Q: The target is ribosomal protein L6 from Cryptomonas, or possibly one domain of it: MCFIPIQNTNVFFYKKNLFLATNVGIDIINLNNFLPFLNIILHSNSIELKVINNCSKIDYLKIQLFNIINLKIANLNNVIKKKLVLFGIGFRSWTYMLNTRLNCMILKVGFSRDISIEIPKSIVVISLKPTLILLKSINKYKLSQFVSSLRSVRKPDVYKAKGVQYLNEKINLKLGKNN

The starting minibinder has 67 residues: DSFERRARALIKEIKRNAKKDPDEAIDELIDLQEEAQYEWLKNQDDAIAEISKAIIAVLREVAESAQ

Folding the sequences together gives this model.
């Protein structure tokens, strides 16, 4: 028997889905795999999870759903920010909207052509300066994945640290070679 | 704000049509909330947060009425 506390989150059912909603967003859990085995009871300030027929062999489903619900509630109450810096002469970035629904960004990082990247729907990218990129999201995993992919466009070199760096990233520079 | 006016008009339209097709109304409200989330993340504007509250209130009302 598990109780999940609800804070600042609207919780309700529709068909076989559990809706979790806050002022920040909506998240939906499909209950098809859980409903044959779990009773899910909505209280005013908590969610109760019970195993049907008290069968201990399916207790792992209760724990799994408990973890999923807690994770999604935590994500719905938190905004995550990351910053990237472009180091190099003439390096810059900007964002644009390809059409009314597709956000893109361009990185000018010393390649012969500018690099164009589609921004995921869940991520807001703001060019605070041409060399400073602010990224915001409620999804920590997707934000970290996207930030890493941007850094990999041009990783900082070991001689002049030219490239895309995390904010406050320290790079141990090598001395130039004798050639 | 142009998003605010459009969103409020869309909420009213979706609510009027919700009895006819509750599933479509819920899908439209989810899509609108995704737009509101995007707009809110830009500045974390309280006006957009109020729109999100209105969307969620209608979404819950439609979901509960359809069961």
């Amino acid at each position: 028997m598990c109780f999940i506390p609800i804070q600042n989150t609207n919780v309700f059912f529709y068909k076989k889905n559990l809706f979790l909603a806050t002022n920040v967003g909506i998240d939906i859990i499909n209950l098809n795999n859980f409903l044959p085995f779990l009773n899910i009871i909505l209280h005013s300030n908590s969610i109760e999870l019970k195993v049907i027929n008290n069968c201990s062999k399916i207790d792992y489903l209760k724990i799994q759903l408990f973890n999923i619900i807690n994770l999604k509630i935590a994500n719905l109450n938190n905004v995550i920010k990351k910053k990237l810096v472009l180091f190099g002469i003439g390096f810059r970035s900007w964002t644009y909207m390809l059409n009314t629904r597709l956000n893109c960004m361009i990185l000018k990082v010393g390649f012969s052509r500018d690099i164009s990247i589609e921004i995921p729907k869940s991520i807001v990218v703001i060019s605070l300066k041409p060399t400073l990129i602010l990224l915001k999201s409620i999804n920590k995993y997707k934000l970290s994945q996207f930030v890493s992919s941007l850094r990999s466009v041009r990783k900082p070199d070991v001689y002049k640290a030219k490239g895309v760096q995390y904010l406050n990233e320290k790079i141990n520079l090598k001395l130039g070679k004798n050639n | 704000d142009s998003f605010e006016r459009r969103a409020r008009a869309l909420i009213k339209e979706i609510k009027r049509n919700a009895k006819k097709d509750p599933d479509e109304a819920i899908d439209e409200l989810i899509d609108l909330q995704e737009e509101a989330q995007y707009e809110w993340l830009k500045n974390q504007d309280d006006a957009i947060a109020e729109i999100s509250k209105a969307i969620i209130a209608v979404l819950r009302e439609v979901a509960e009425s359809a069961q």

Where do they meet?

A: The binder's second and third helices lie across the target's strands and loops, from aromatic F12, Y14 and F19, past N23 to I26, to a hydrophobic patch of V79, V124 and I138. All structures and binding changes here are computed predictions, not observations.

Q: Taking that design as the baseline, the first step is Q37F with I56L. Binder Q37 touches target I138, and I56 touches target N10, A21 and T22. Would they help or hurt?

A: Hurt, the prediction says. F37 adds target V24 and V79, but binder W40 loses both, and Y38 trades its hydrogen bond to target N103 for one to the S122 backbone. L56 leaves target N10 and A21 for I26. The new ring may merely displace a useful neighbor.

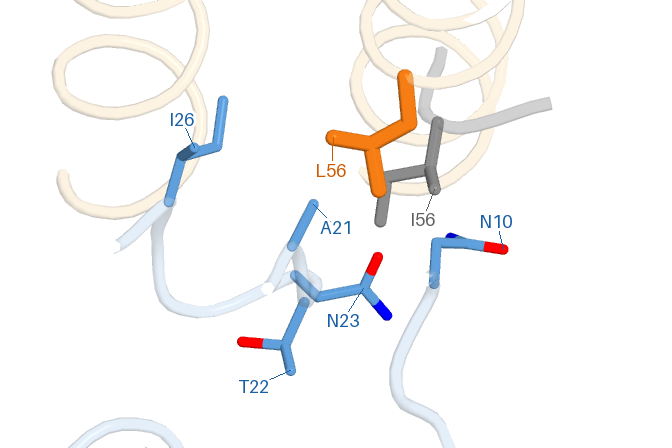
I56L beside target N10, A21, T22 and I26, with the old side chain gray, the new one orange and target residues blue. In every panel, a dashed line is a polar contact in that particular model; the text goes by what most predictions agree on, which may be fewer bonds.

Q: Binder P22 grazes target Y14, and L59 rests against target F12. Are P22L and L59D bad news for binding?

A: Yes, predicted binding suffers badly. No reliable pose emerges, so the contacts are unknown. Forcing a charged aspartate against an aromatic ring is a plausible cause.

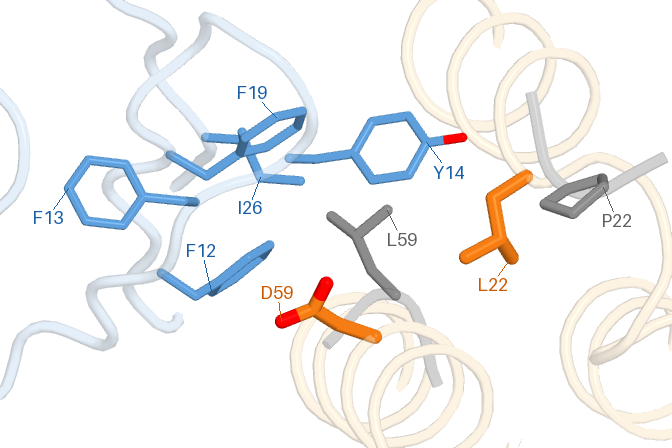
L59D and P22L, laid onto the earlier design's pose, near target F12, Y14 and F19.

Q: Binder D23 hydrogen-bonds to target Y14 and forms a salt bridge with K15. R60 hydrogen-bonds to target N10 and touches F12. Would D23E with R60A tighten or loosen the modelled grip?

A: Loosen it. E23 preserves the aspartate's interactions, while A60 still meets target F12 but cannot bond to N10, probably the costlier change.

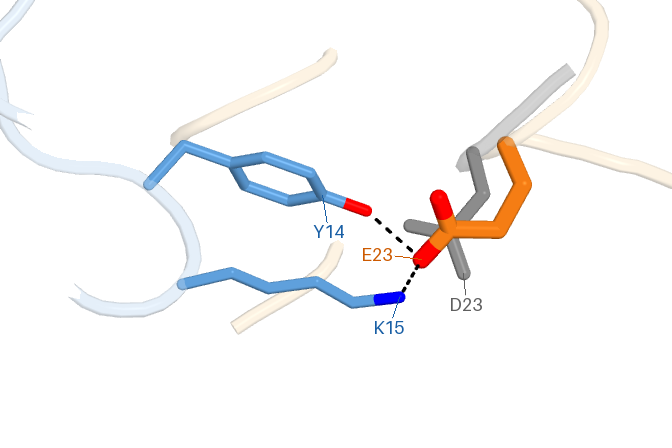
D23E beside target Y14 and K15.

Q: Binder I30 only skims target F19 and I28, and I56 meets target N10, A21 and T22. Might I30L with I56V be expected to bind more poorly?

A: No, it should bind better. L30 settles against target F19, I26 and I28, and V56 keeps N10 and A21 while exchanging T22 for I26. Leucine branches farther from the backbone, which may help it reach that hydrophobic cluster. Both substitutions enter the baseline.

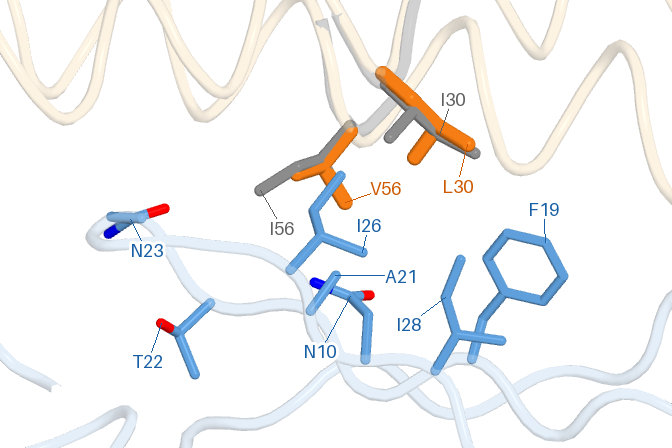
I56V and I30L among target N10, F19, A21, I26 and I28.

Q: Binder Q33 lies against target G25 and I26, and E34 brushes target K121. True or false: Q33E with E34Q changes predicted binding very little.

A: True. E33 keeps its contacts and adds a hydrogen bond to the target's G25 backbone, while Q34 remains peripheral. That bond may only repay the cost of stripping water from a carboxylate. The baseline stands.

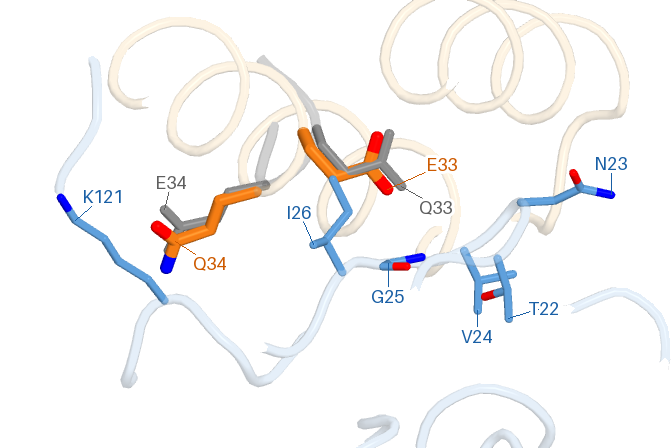
Q33E and E34Q near target G25, I26 and K121.

Q: The binder's own I26 touches target Y14 and F19, and Q33 touches target G25 and I26. Briefly: I26Q with Q33K, and binding?

A: They impair it, as modelled. K33 gains a hydrogen bond to the target's T22 backbone, but Q26 loses target F19, and binder L59 loses F12. A polar amide probably suits this aromatic surface poorly.

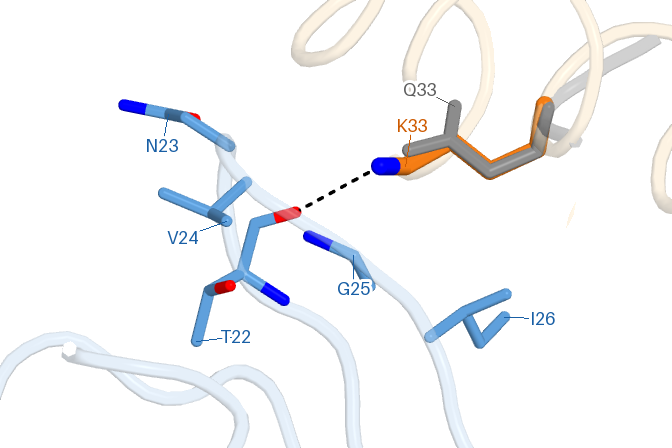
Q33K beside target T22, G25 and I26.

Q: Would E34F with L59G help or hurt, given binder E34's faint contact with target K121 and L59's seat on F12?

A: Hurt, and by a large predicted margin. F34 finds no lasting partner, G59 hardly reaches target F12, and binder S52 lets go of target N23. Glycine removes hydrophobic cover and can destabilize a helix. Like L59D, this suggests that the leucine matters.

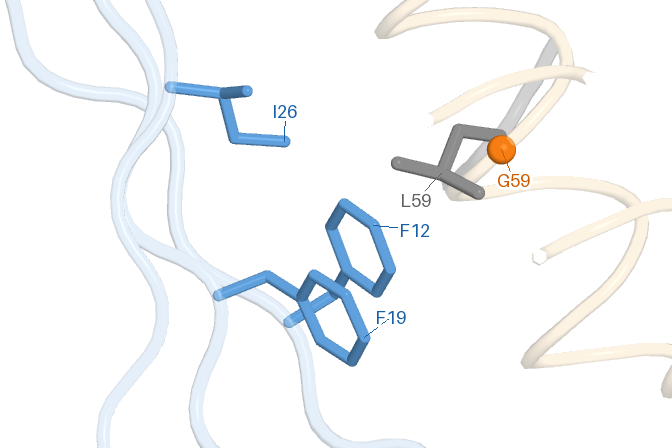
L59G near target F12, F19 and I26.

Q: Binder P22 and Q44 make only glancing contact, with target Y14 and V79 respectively. Is P22G with Q44K bad news?

A: Yes, computed binding suffers. K44 lands near target K81, where like charges probably repel. G22 stays marginal, and binder Q67 loses target F13 and Y14.

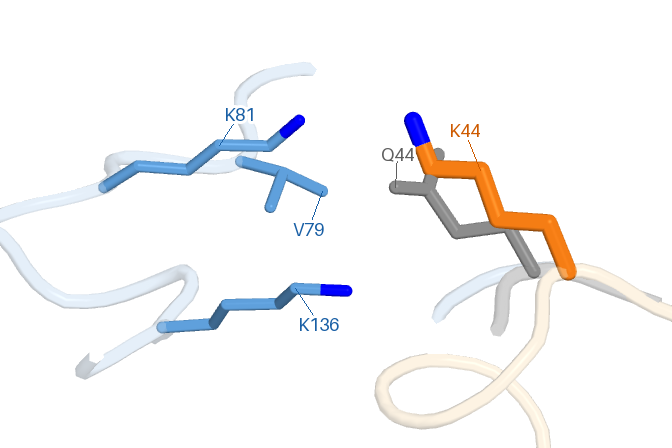
Q44K near target V79, K81 and K136.

Q: Next come Q33W and K42E. Binder Q33 meets target G25 and I26, and K42 has a backbone hydrogen bond with target K136. Tighter or looser?

A: Looser, by prediction. W33 adds target V24, but binder W40 loses it, L30 loses target I28, and S52 loses its bond to target N23. E42 drops the K136 bond. Tryptophan may crowd its neighbors, though either substitution could be responsible.

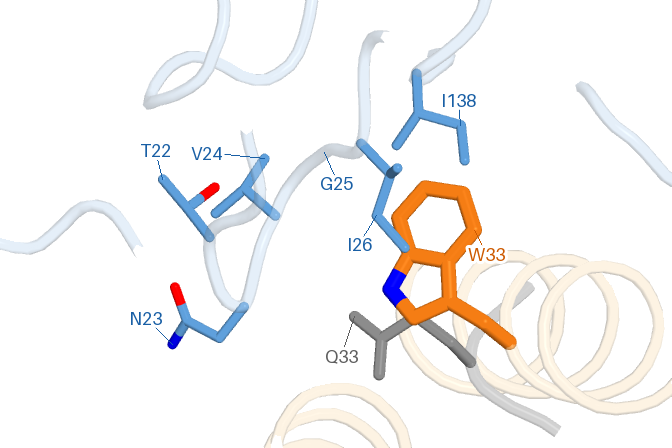
Q33W beside target V24, G25 and I26.

Q: Binder Y38 hydrogen-bonds to target N103 and touches V124. L41 sits against target V79 and V124, with a backbone bond to K136. Might Y38M with L41Y bind more poorly?

A: Yes, much poorer binding is expected. M38 loses both partners and only grazes target K121. Y41 spreads onto target S137 and I138 but gives up the K136 bond. Extra surface apparently cannot replace those hydrogen bonds.

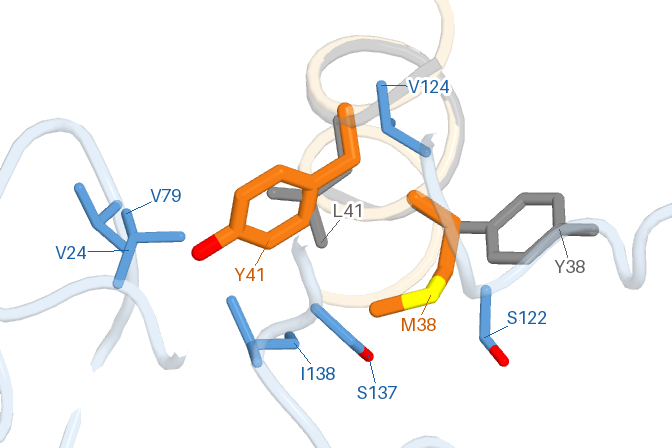
L41Y and Y38M, with the old binder laid onto the new pose, near target V79, V124, S137 and I138.

Q: Binder Q37 touches target I138, and K53 touches target N23. True or false: Q37T with K53D makes little predicted difference.

A: True. T37 keeps target I138 and hydrogen-bonds to the V24 backbone, while D53 largely withdraws from N23. Gain and loss may cancel, and neither substitution is kept.

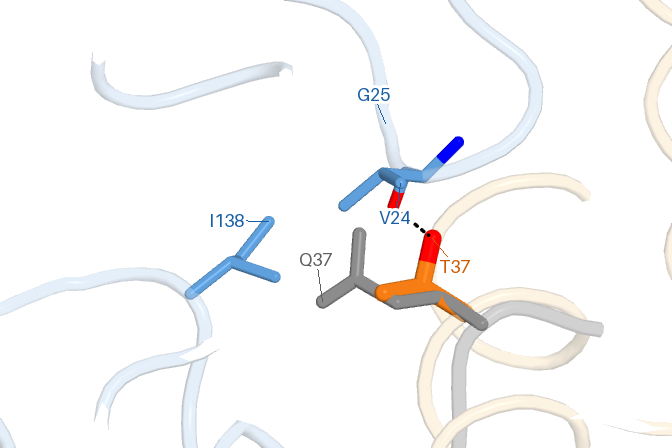
Q37T beside target V24, G25 and I138.

Q: Binder D23 engages target Y14 and K15, while E34 skims target K121. In brief, what do D23G and E34R do?

A: They impair predicted binding. G23 has no side chain for the hydrogen bond or salt bridge, the likeliest explanation. R34 makes no persistent contact.

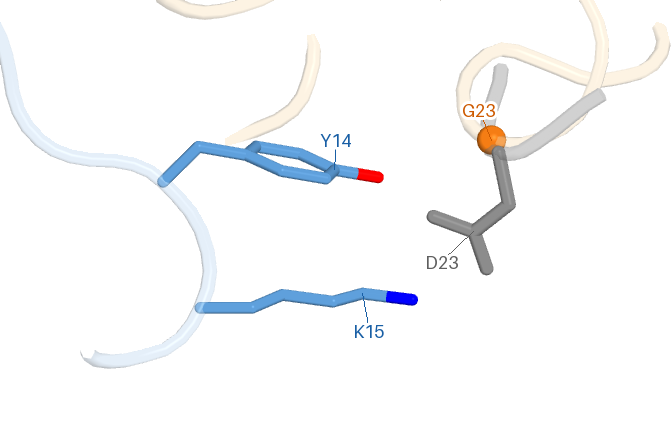
D23G beside target Y14 and K15.

Q: Would P22L with I26V help or hurt? Binder P22 brushes target Y14, and binder I26 lies against target Y14 and F19.

A: Neither, really, in the prediction, so the baseline stays. V26 still meets both rings, so a smaller hydrophobic residue seems adequate. L22 remains peripheral, which points to L59D as the trouble in their earlier pairing.

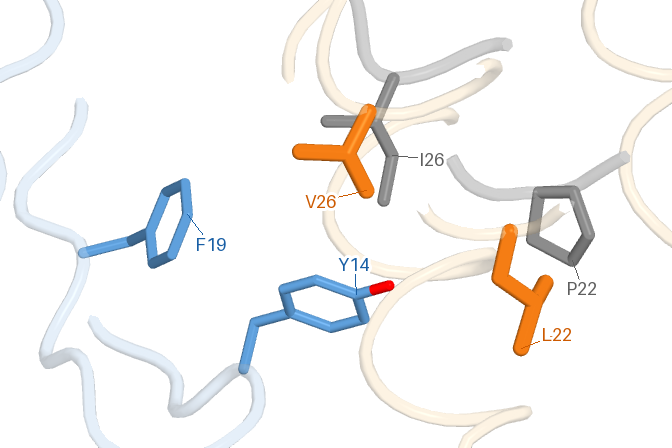
I26V and P22L beside target Y14 and F19.

Q: Binder L30 contacts target F19, I26 and I28, and A63 contacts target F12 and Y14. Are L30I and A63S bad news?

A: Yes, modelled binding suffers. I30 again scarcely reaches the cluster, supporting a preference for leucine. S63 keeps both contacts, though a hydroxyl against those rings may also carry a cost.

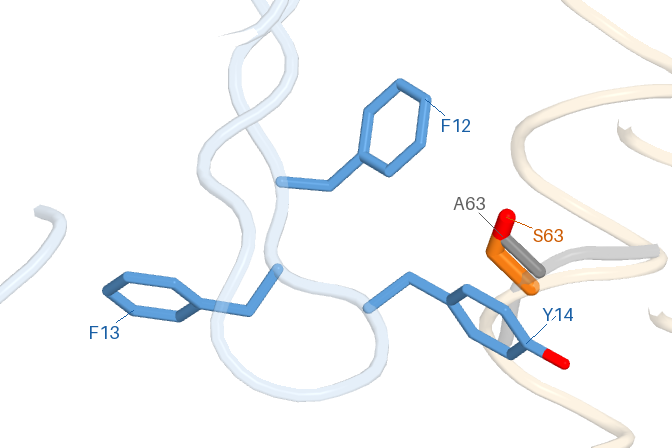
A63S beside target F12, F13 and Y14.

Q: Binder Q33 touches target G25 and I26, and S52 touches target N23 and hydrogen-bonds to its backbone. Would Q33H with S52G tighten or loosen the grip?

A: Tighten it, as predicted, and both join the baseline. H33 keeps the old contacts, adds target V24 and hydrogen-bonds to the T22 backbone, while G52 gives up the N23 bond. Histidine's compact polar ring may combine what lysine and tryptophan each offer here, but its contribution cannot be separated from glycine's.

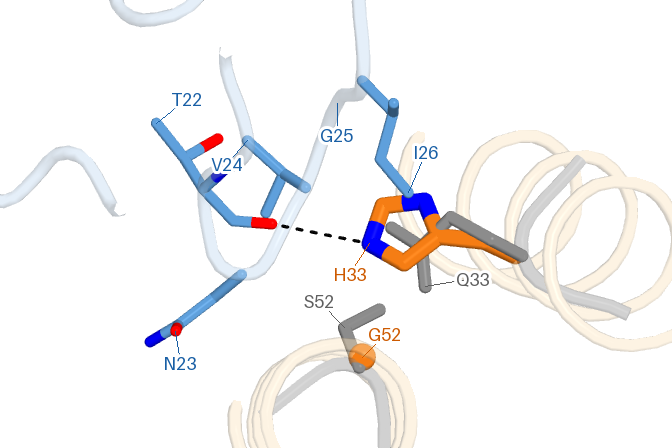
Q33H and S52G beside target T22, N23, V24, G25 and I26.

Q: Binder L41 now touches target V79, V124 and S137 and retains its K136 bond. A63 faces target F12 and Y14. Might L41F with A63E bind more poorly?

A: Yes, far poorer binding is expected. F41 reaches target I138, but binder L41's and K42's backbone bonds to K136 vanish. E63 loses target Y14, and binder L59 loses F12. As with tyrosine, a ring at 41 may push the backbone away, while glutamate probably sits badly against aromatics.

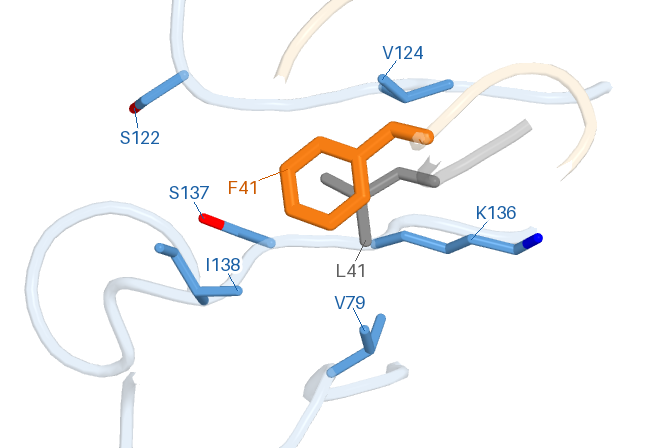
L41F among target V79, V124, K136, S137 and I138.

Q: Which design comes out best?

A: The one carrying I30L, Q33H, S52G and I56V, with a confident modelled interface and far better predicted binding than the start: DSFERRARALIKEIKRNAKKDPDEAIDELLDLHEEAQYEWLKNQDDAIAEIGKAIVAVLREVAESAQ

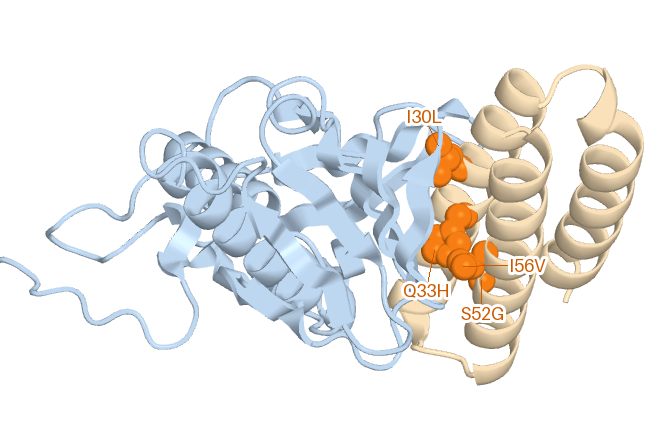
The whole final complex, with the target pale blue, the binder pale orange and side chains that differ from the start as orange spheres.

Q: What does this target want from a binder?

A: Since the substitutions come in pairs, individual preferences are inferences. The predictions favor nonpolar cover for the target's aromatic face: binder isoleucine or valine at 26, leucine at 30 and 59, and alanine at 63, with valine at 56 alongside. They favor histidine at 33 by the target's T22 to I26 stretch, and binder W40 and L41 against the V79 patch, leaving the backbone close to K136. Polar anchors complete the interface: an acid at binder 23 for target Y14 and K15, Y38 for target N103, and R60 for target N10.

They disfavor polar or charged residues against the aromatic face, glycine at binder 23 or 59, positive charge near target K81, and bulky rings at binder 33, 37 or 41, which gain contacts while others nearby are lost.